Client: The target is ribosome-binding factor A: METKRQKRIAKIIQQDLAEILQGEIRRAGVKNFLVSVTKTYVTPDLTLARVYVSIFPPEKADESVAALRQNAKLIKHAVAQRVRHQLRKMPDLEFYRDDTLDYIERIDEALGNKPPRKNESGEKNDEAS

The starting minibinder is: EEEEWDEEFKRDMEEFIRKMAKLYKEMLEEGDEEAEEEFEQQLPIMFLLFASNPEYKEYFIRRFMELLSQ

In silico complex, binder last:
């Protein structure tokens, strides 16, 4: 069972990474590539944070996770600077692929399902685009 | 005169910048699609560094442009 301190540290790290990754990628106009932080767990000794990321499209996920792992020291330093007023000891970071979203898409495709009638009704983006 | 940068961090930053510049040149000069994919995979790390400290962003851009001019 996770302690309140483990959950707090995990939340700080998850929010910081999600805010930067989603915001910066979106501002750069990269629409065919998404990185989301889906889960973060901190070990009981508070020395390690396991960060799960979902990457779209799924065929680029393994390479992207490898890039995050190769740069884990740089990323740890960057996050530590941003959260230094909330967290005095920054744990090491390990990144893992979360493939839940691509699994869900595979199930929908295998069943041949179309969206329910209330899928994206009221498509206002129709006129904006 | 207070050089407070972590020397290991500065070295890792320089290596990252050199890798990004090399990939960018291979992408543009040789049309290397694998270099383009690798360059794009590194962009999230670059954005994290820029968000951390304006000094990191300024150093990165200056070095990156210098390396491209070589």
């Amino acid at each position: 069972m996770e302690t309140k301190r483990q959950k707090r540290i995990a939340k700080i790290i998850q929010q910081d990474l999600a805010e930067i990754l989603q915001g910066e990628i979106r501002r750069a106009g990269v629409k065919n590539f998404l990185v989301s932080v889906t889960k973060t767990y901190v070990t009981p000794d508070l020395t390690l944070a396991r960060v799960y990321v979902s990457i779209f499209p799924p065929e680029k996920a393994d390479e992207s996770v490898a890039a995050l792992r190769q740069n884990a020291k740089l990323i740890k330093h960057a996050v530590a600077q941003r959260v230094r007023h909330q967290l005095r000891k920054m744990p090491d970071l390990e990144f893992y692929r979360d493939d839940t979203l691509d699994y869900i898409e595979r199930i929908d495709e295998a069943l041949g399902n179309k969206p329910p009638r209330k899928n994206e009704s009221g498509e206002k983006n129709d006129e904006a685009s | 005169e207070e050089e407070e940068w972590d020397e290991e961090f500065k070295r890792d930053m320089e290596e990252f910048i050199r890798k990004m510049a090399k990939l960018y040149k291979e992408m543009l000069e040789e049309g290397d699609e694998e270099a383009e994919e690798e360059f794009e995979q590194q962009l999230p790390i670059m954005f994290l560094l820029f968000a951390s400290n304006p000094e990191y962003k300024e150093y990165f851009i200056r070095r990156f442009m210098e390396l491209l001019s070589q």

Where do they meet?

Consultant: The binder's helix 2 lies across a hydrophobic patch that includes target Leu17, Ile20, Leu21, Leu68 and Ile75, while helix 1 covers target Leu74. Charged target residues such as Glu24, Lys60 and Lys73 line the rim. All structures and binding effects here are computed from modelled interfaces, not measured. Each trial mutates the template, meaning the best binder so far.

Client: Is Phe47 to Met with Lys57 to Arg likely to harm binding?

Consultant: Yes, it is predicted to. Phe47, on helix 2, rests against target Glu24, Ile25 and Ala28, while Lys57, on helix 3, has no stable contact. The variant cannot be placed reliably. Losing the ring may matter, but neither mutation is isolated.

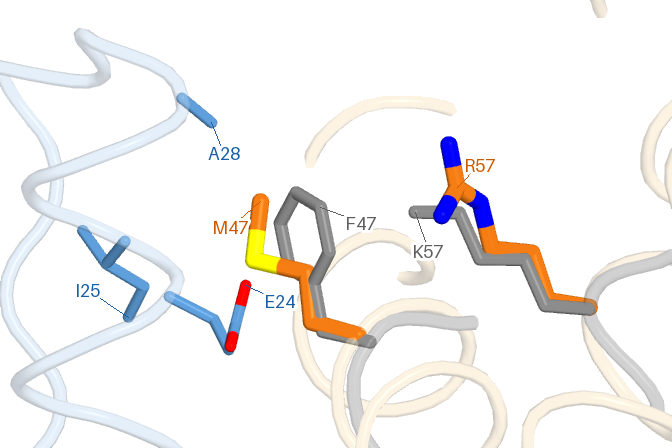
Phe47 to Met and Lys57 to Arg, with old side chains gray, new ones orange, and target Glu24, Ile25 and Ala28 blue. Dashes in these pictures mark polar contacts in a single prediction; the discussion ignores those that don't recur across predictions.

Client: How does Phe16 to Thr compare with the template?

Consultant: Its predicted affinity falls short. Phe16, on helix 1, covers target Leu74. No dependable complex emerges with threonine, which is probably too small and polar to substitute.

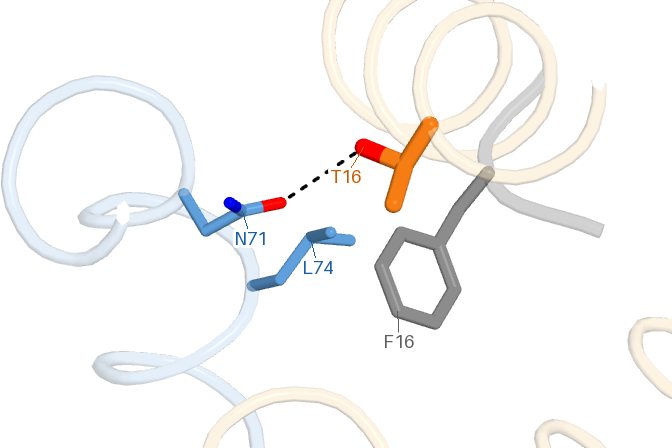
Phe16 to Thr, with target Asn71 and Leu74.

Client: Would Asp12 to Leu be a step backward?

Consultant: Yes, modelled binding worsens. Asp12, on helix 1, also meets target Leu74. Leucine seems a natural partner, yet the variant's placement is uncertain, and the contacts don't explain why.

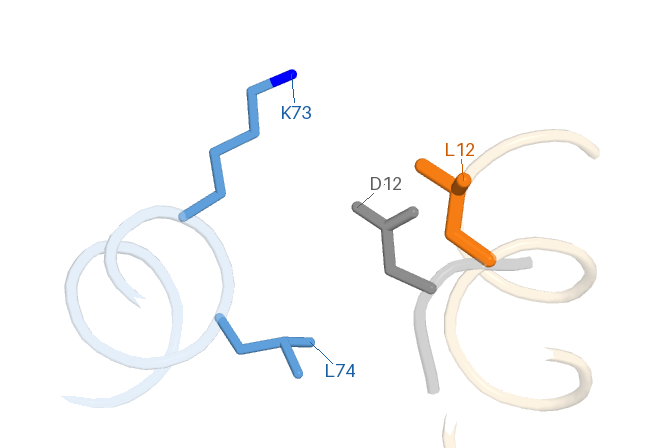
Asp12 to Leu, overlaid on the template's pose, with target Lys73 and Leu74.

Client: Tell me whether combining Asp12 to Leu, Leu49 to Val and Lys57 to Arg affects binding.

Consultant: It seems to: predicted binding improves, and this becomes the template. Leu12 lies against target Lys73 as well as Leu74, Val49 on helix 2 keeps its predecessor's contact with Leu74, and Arg57 has no steady partner. Since Leu12 alone fares worse, its effect apparently depends on the accompanying mutations.

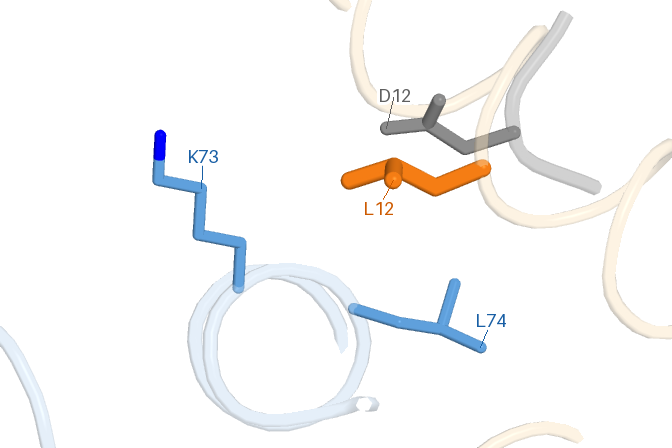
Asp12 to Leu, with target Lys73 and Leu74.

Client: Are Phe47 to Lys, Ala51 to Met and Ser52 to Leu together likely to be harmful?

Consultant: Yes, likely very harmful. Beyond Phe47 on helix 2, Ala51 meets target Ile20 and Arg82, and Ser52 meets target Ala78. The variant has no trustworthy arrangement; replacing a ring with a charge, or crowding the small positions, could be responsible.

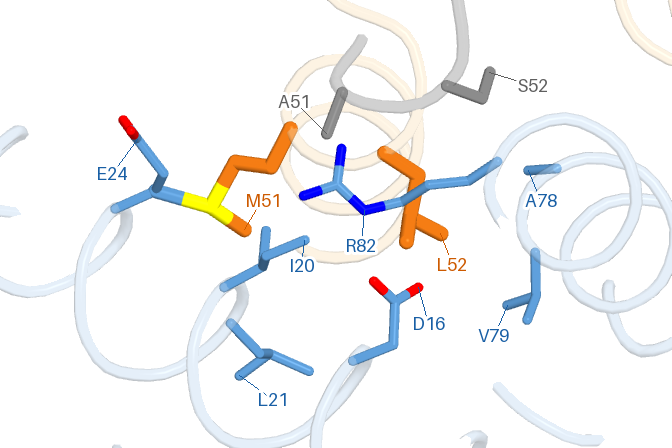
Ser52 to Leu and Ala51 to Met, with target Ile20, Ala78 and Arg82.

Client: How does Ser52 to Ala alone compare?

Consultant: It falls far short in predicted affinity, with no convincing fit. The hydroxyl may matter, but serine's packing against target Ala78 doesn't explain so large a loss.

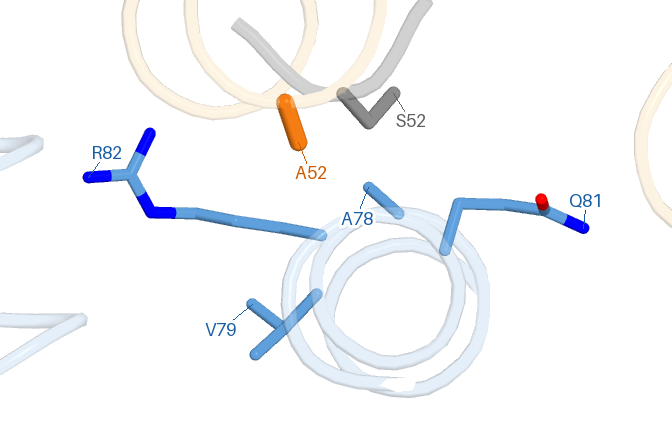
Ser52 to Ala, with target Ala78, Val79, Gln81 and Arg82.

Client: Would Ile45 to Ala set the binder back?

Consultant: Yes, computed binding worsens sharply. Ile45, on helix 2, nestles among target Ala67, Leu68, Asn71 and Ile75. Alanine gives no reliable complex, presumably because it leaves that pocket unfilled.

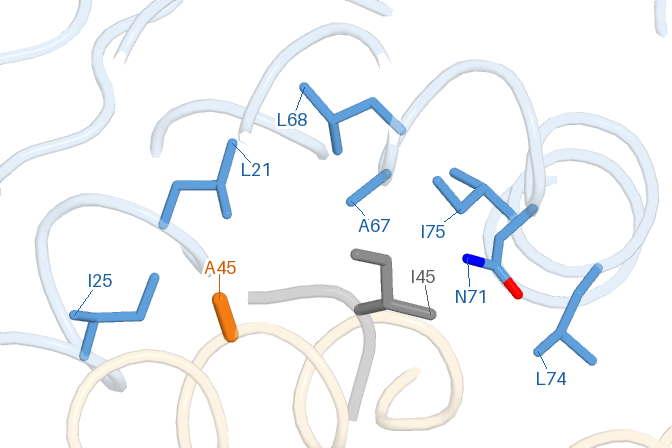
Ile45 to Ala, overlaid on the template's pose, with target Ala67, Leu68, Asn71 and Ile75.

Client: Tell me whether Gln41 to His, Gln42 to Val and Leu48 to Trp together affect binding.

Consultant: They seem to: predicted binding weakens greatly. On helix 2, Gln41 hydrogen-bonds to target Glu63, Gln42 grazes target Ala67 and Asn71, and Leu48 sits among target Leu17, Ile20, Leu21 and Ile75. Tryptophan may be too bulky there, though the new contacts are unresolved and any of the three could contribute.

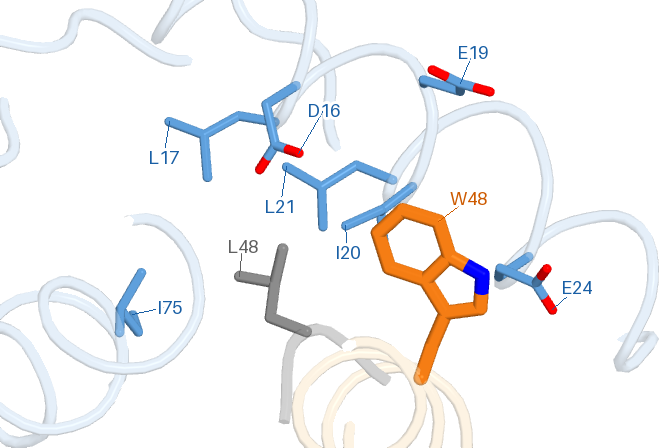
Leu48 to Trp, overlaid on the template's pose, with target Leu17, Ile20, Leu21 and Ile75.

Client: Is Phe47 to Leu likely to hurt?

Consultant: Yes, a large loss is predicted, and the binder's position becomes uncertain. Leucine is still hydrophobic, so the surface of target Glu24, Ile25 and Ala28 seems to prefer a broad aromatic ring, consistent with the methionine and lysine variants.

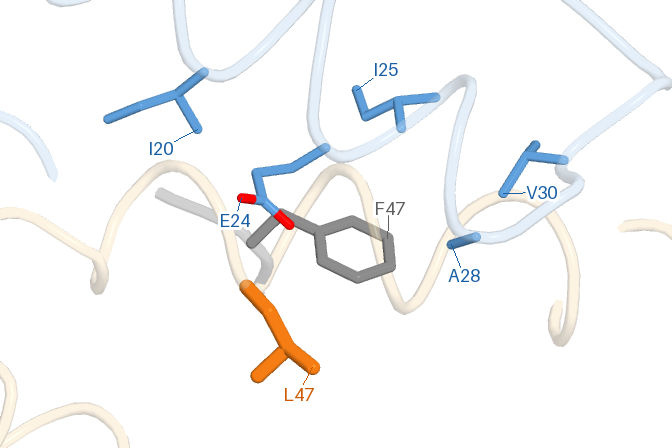
Phe47 to Leu, overlaid on the template's pose, with target Glu24, Ile25 and Ala28.

Client: How does Leu48 to Ile with Ala51 to Gly compare?

Consultant: It far outperforms the template in predicted affinity and replaces it. Ile48 keeps target Leu17 and Leu21, loses Ile20 and Ile75, and takes over Ala51's backbone hydrogen bond to target Arg82. Gly51 leaves target Ile20 and just brushes Glu24. Binder Phe9 and Val49 now reach target Ala78 in place of Ser52. The helix may settle differently, but neither mutation can be credited alone.

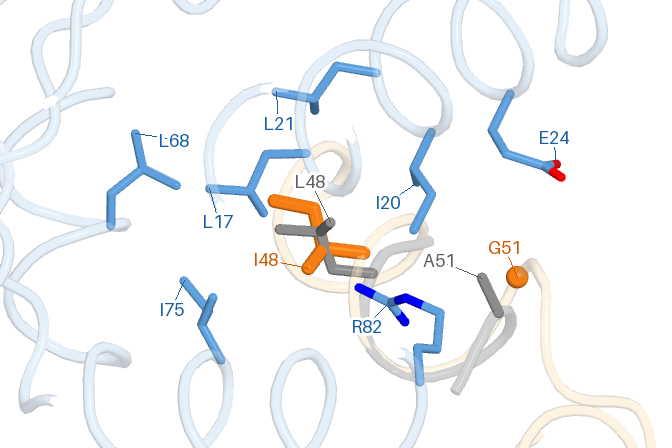
Leu48 to Ile and Ala51 to Gly, with target Leu17, Leu21, Glu24 and Arg82.

Client: Would Leu12 to Asn, Ile45 to Gln and Tyr56 to Thr be a step backward?

Consultant: Yes, expected binding is much worse. Leu12 and Ile45 both pack against the target, whereas Tyr56, on helix 3, only skims target Gln81. The variant docks unconvincingly, plausibly because polar amides replace two hydrophobic contacts.

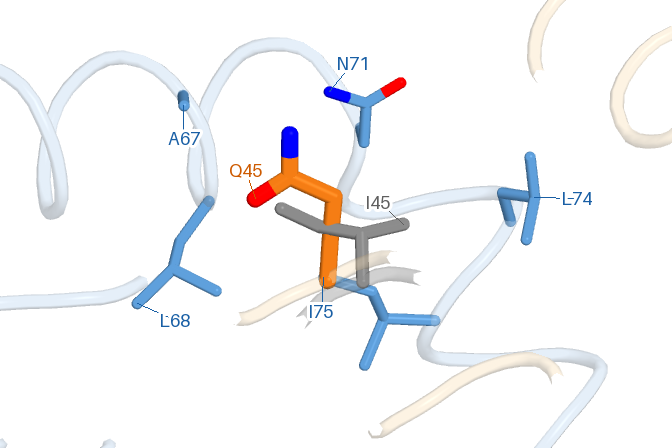
Ile45 to Gln, with target Ala67, Leu68, Asn71 and Ile75.

Client: Tell me whether Leu12 to Ala with Ser52 to Glu affects binding.

Consultant: It seems to: modelled binding weakens greatly. Ala12 loses target Lys73 and hardly reaches Leu74. Where Ser52 makes only light contact, Glu52 presses on target Ile20 and brings a negative charge near target Glu24. Lost packing and repulsion may both contribute.

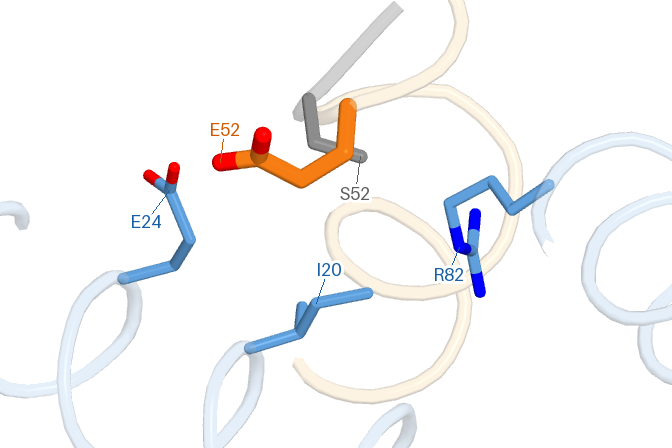
Ser52 to Glu, with target Ile20, Glu24 and Arg82.

Client: Is Glu8 to Leu with Lys19 to Val likely to be harmful?

Consultant: Yes, severely so in the prediction. On helix 1, Glu8 forms a salt bridge with target Lys73, and Lys19 grazes target Gln70 and Asn71. The variant has no clear placement. Losing the bridge may matter, as may valine's poor fit in helices.

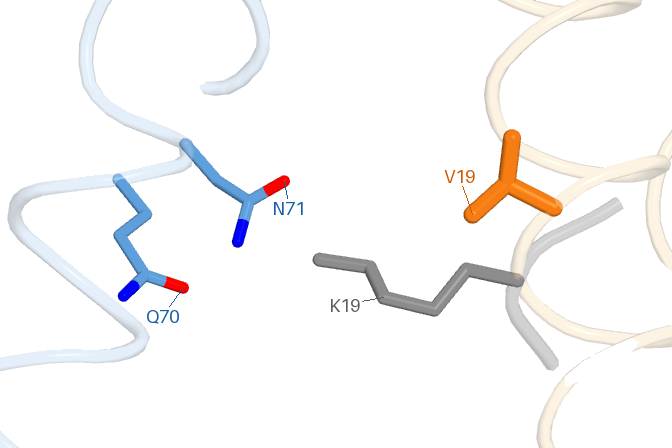
Lys19 to Val, overlaid on the template's pose, with target Gln70 and Asn71.

Client: How does the combination of Glu8 to Gln, Met13 to Val and Lys19 to Leu compare?

Consultant: Its computed affinity falls far short. The same two charges disappear, along with helix 1's Met13, which leans on target Leu74. Without a dependable complex, the cause stays open.

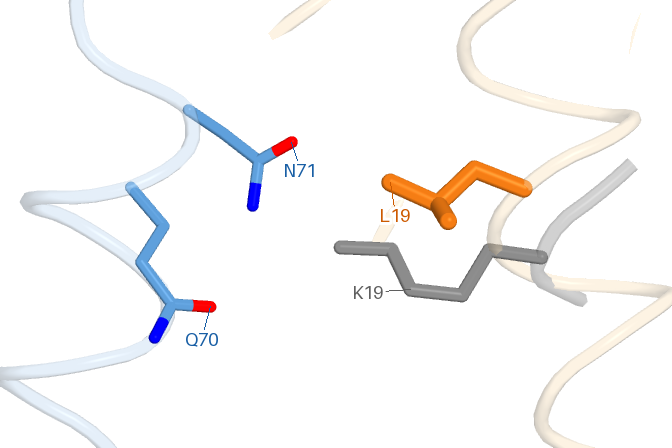
Lys19 to Leu, overlaid on the template's pose, with target Gln70 and Asn71.

Client: Would Gln41 to Gly be a step backward?

Consultant: No, predicted binding more or less stands still, and the template stays. Glycine gives up the hydrogen bond to target Glu63 and only brushes Ser64 and Ala67, while binder Glu3 gains a salt bridge with target Arg84. The hydrogen bond may be dispensable, or its loss offset.

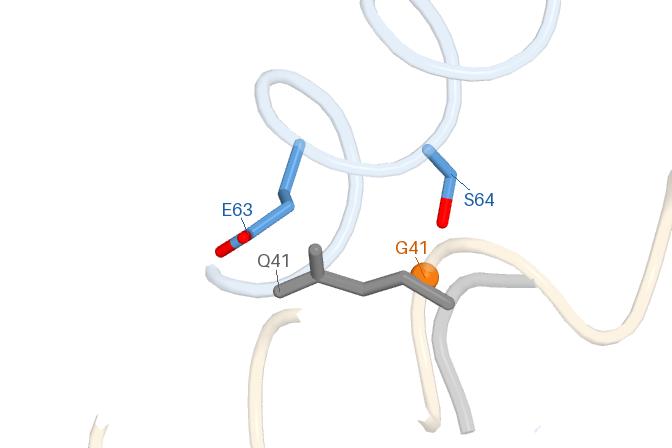
Gln41 to Gly, with target Glu63 and Ser64.

Client: Tell me whether Ile45 to Tyr affects binding.

Consultant: It seems to: predicted binding drops steeply, leaving no credible fit. The pocket by target Leu68 and Ile75 probably finds tyrosine too large, just as alanine seems too small and glutamine too polar.

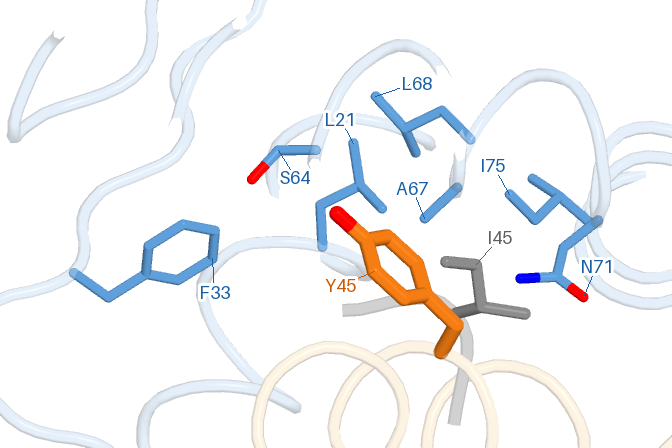
Ile45 to Tyr, with target Ala67, Leu68, Asn71 and Ile75.

Client: Is Asn53 to Lys likely to be harmful?

Consultant: No, it is predicted to help, and it joins the template. Asn53, in a loop, has no stable contact, and Lys53 only grazes target Gln81, so the benefit may be indirect. Binder Pro44 gains target Leu68, and binder Phe50 gains target Glu24, though Val49 loses target Ala78. The backbone hydrogen bond to target Arg82 moves from Ile48 to Gly51.

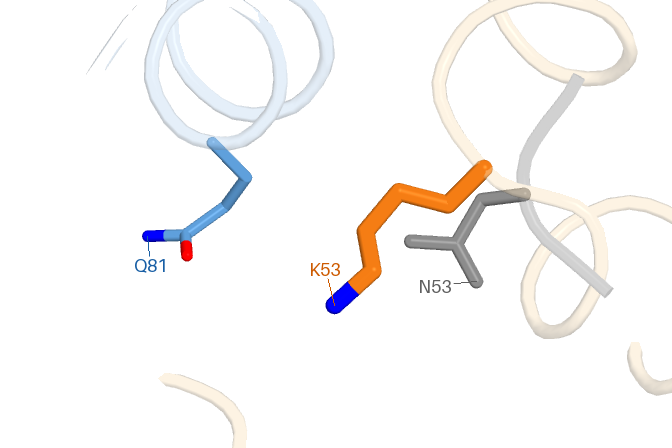
Asn53 to Lys, with target Gln81.

Client: Which design is best overall?

Consultant: That latest template: EEEEWDEEFKRLMEEFIRKMAKLYKEMLEEGDEEAEEEFEQQLPIMFIVFGSKPEYREYFIRRFMELLSQ

It carries Asp12 to Leu, Leu48 to Ile, Leu49 to Val, Ala51 to Gly, Asn53 to Lys and Lys57 to Arg. Its interface is confidently modelled, and its predicted binding is far better than the starting design's.

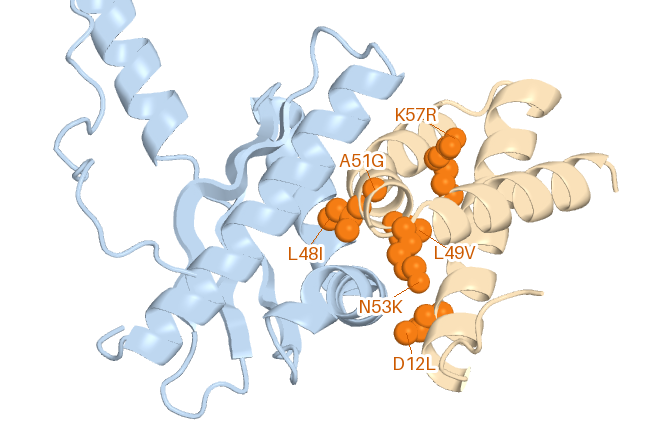
The whole final complex, with the target pale blue, the binder pale orange and the mutated side chains as orange spheres.

Client: What does this target want from a binder?

Consultant: The predictions favor hydrophobic side chains of closely matched size. On helix 2, that means isoleucine at 45 against target Leu68 and Ile75, phenylalanine at 47 over target Ile25 and Ala28, and a branched aliphatic residue at 48 against target Leu17 and Leu21, best as isoleucine paired with Gly51. Binder Phe9, Leu12, Phe16 and Val49 surround target Leu74. Serine is favored at 52 and lysine at 53.

They argue against shrinking or enlarging Ile45, replacing the rings at 16 and 47, and substituting Ser52. Less certainly, because those mutations come in groups, they disfavor bulk at 48 or 51, negative charge beside target Glu24, and removing the charges of binder Glu8 and Lys19.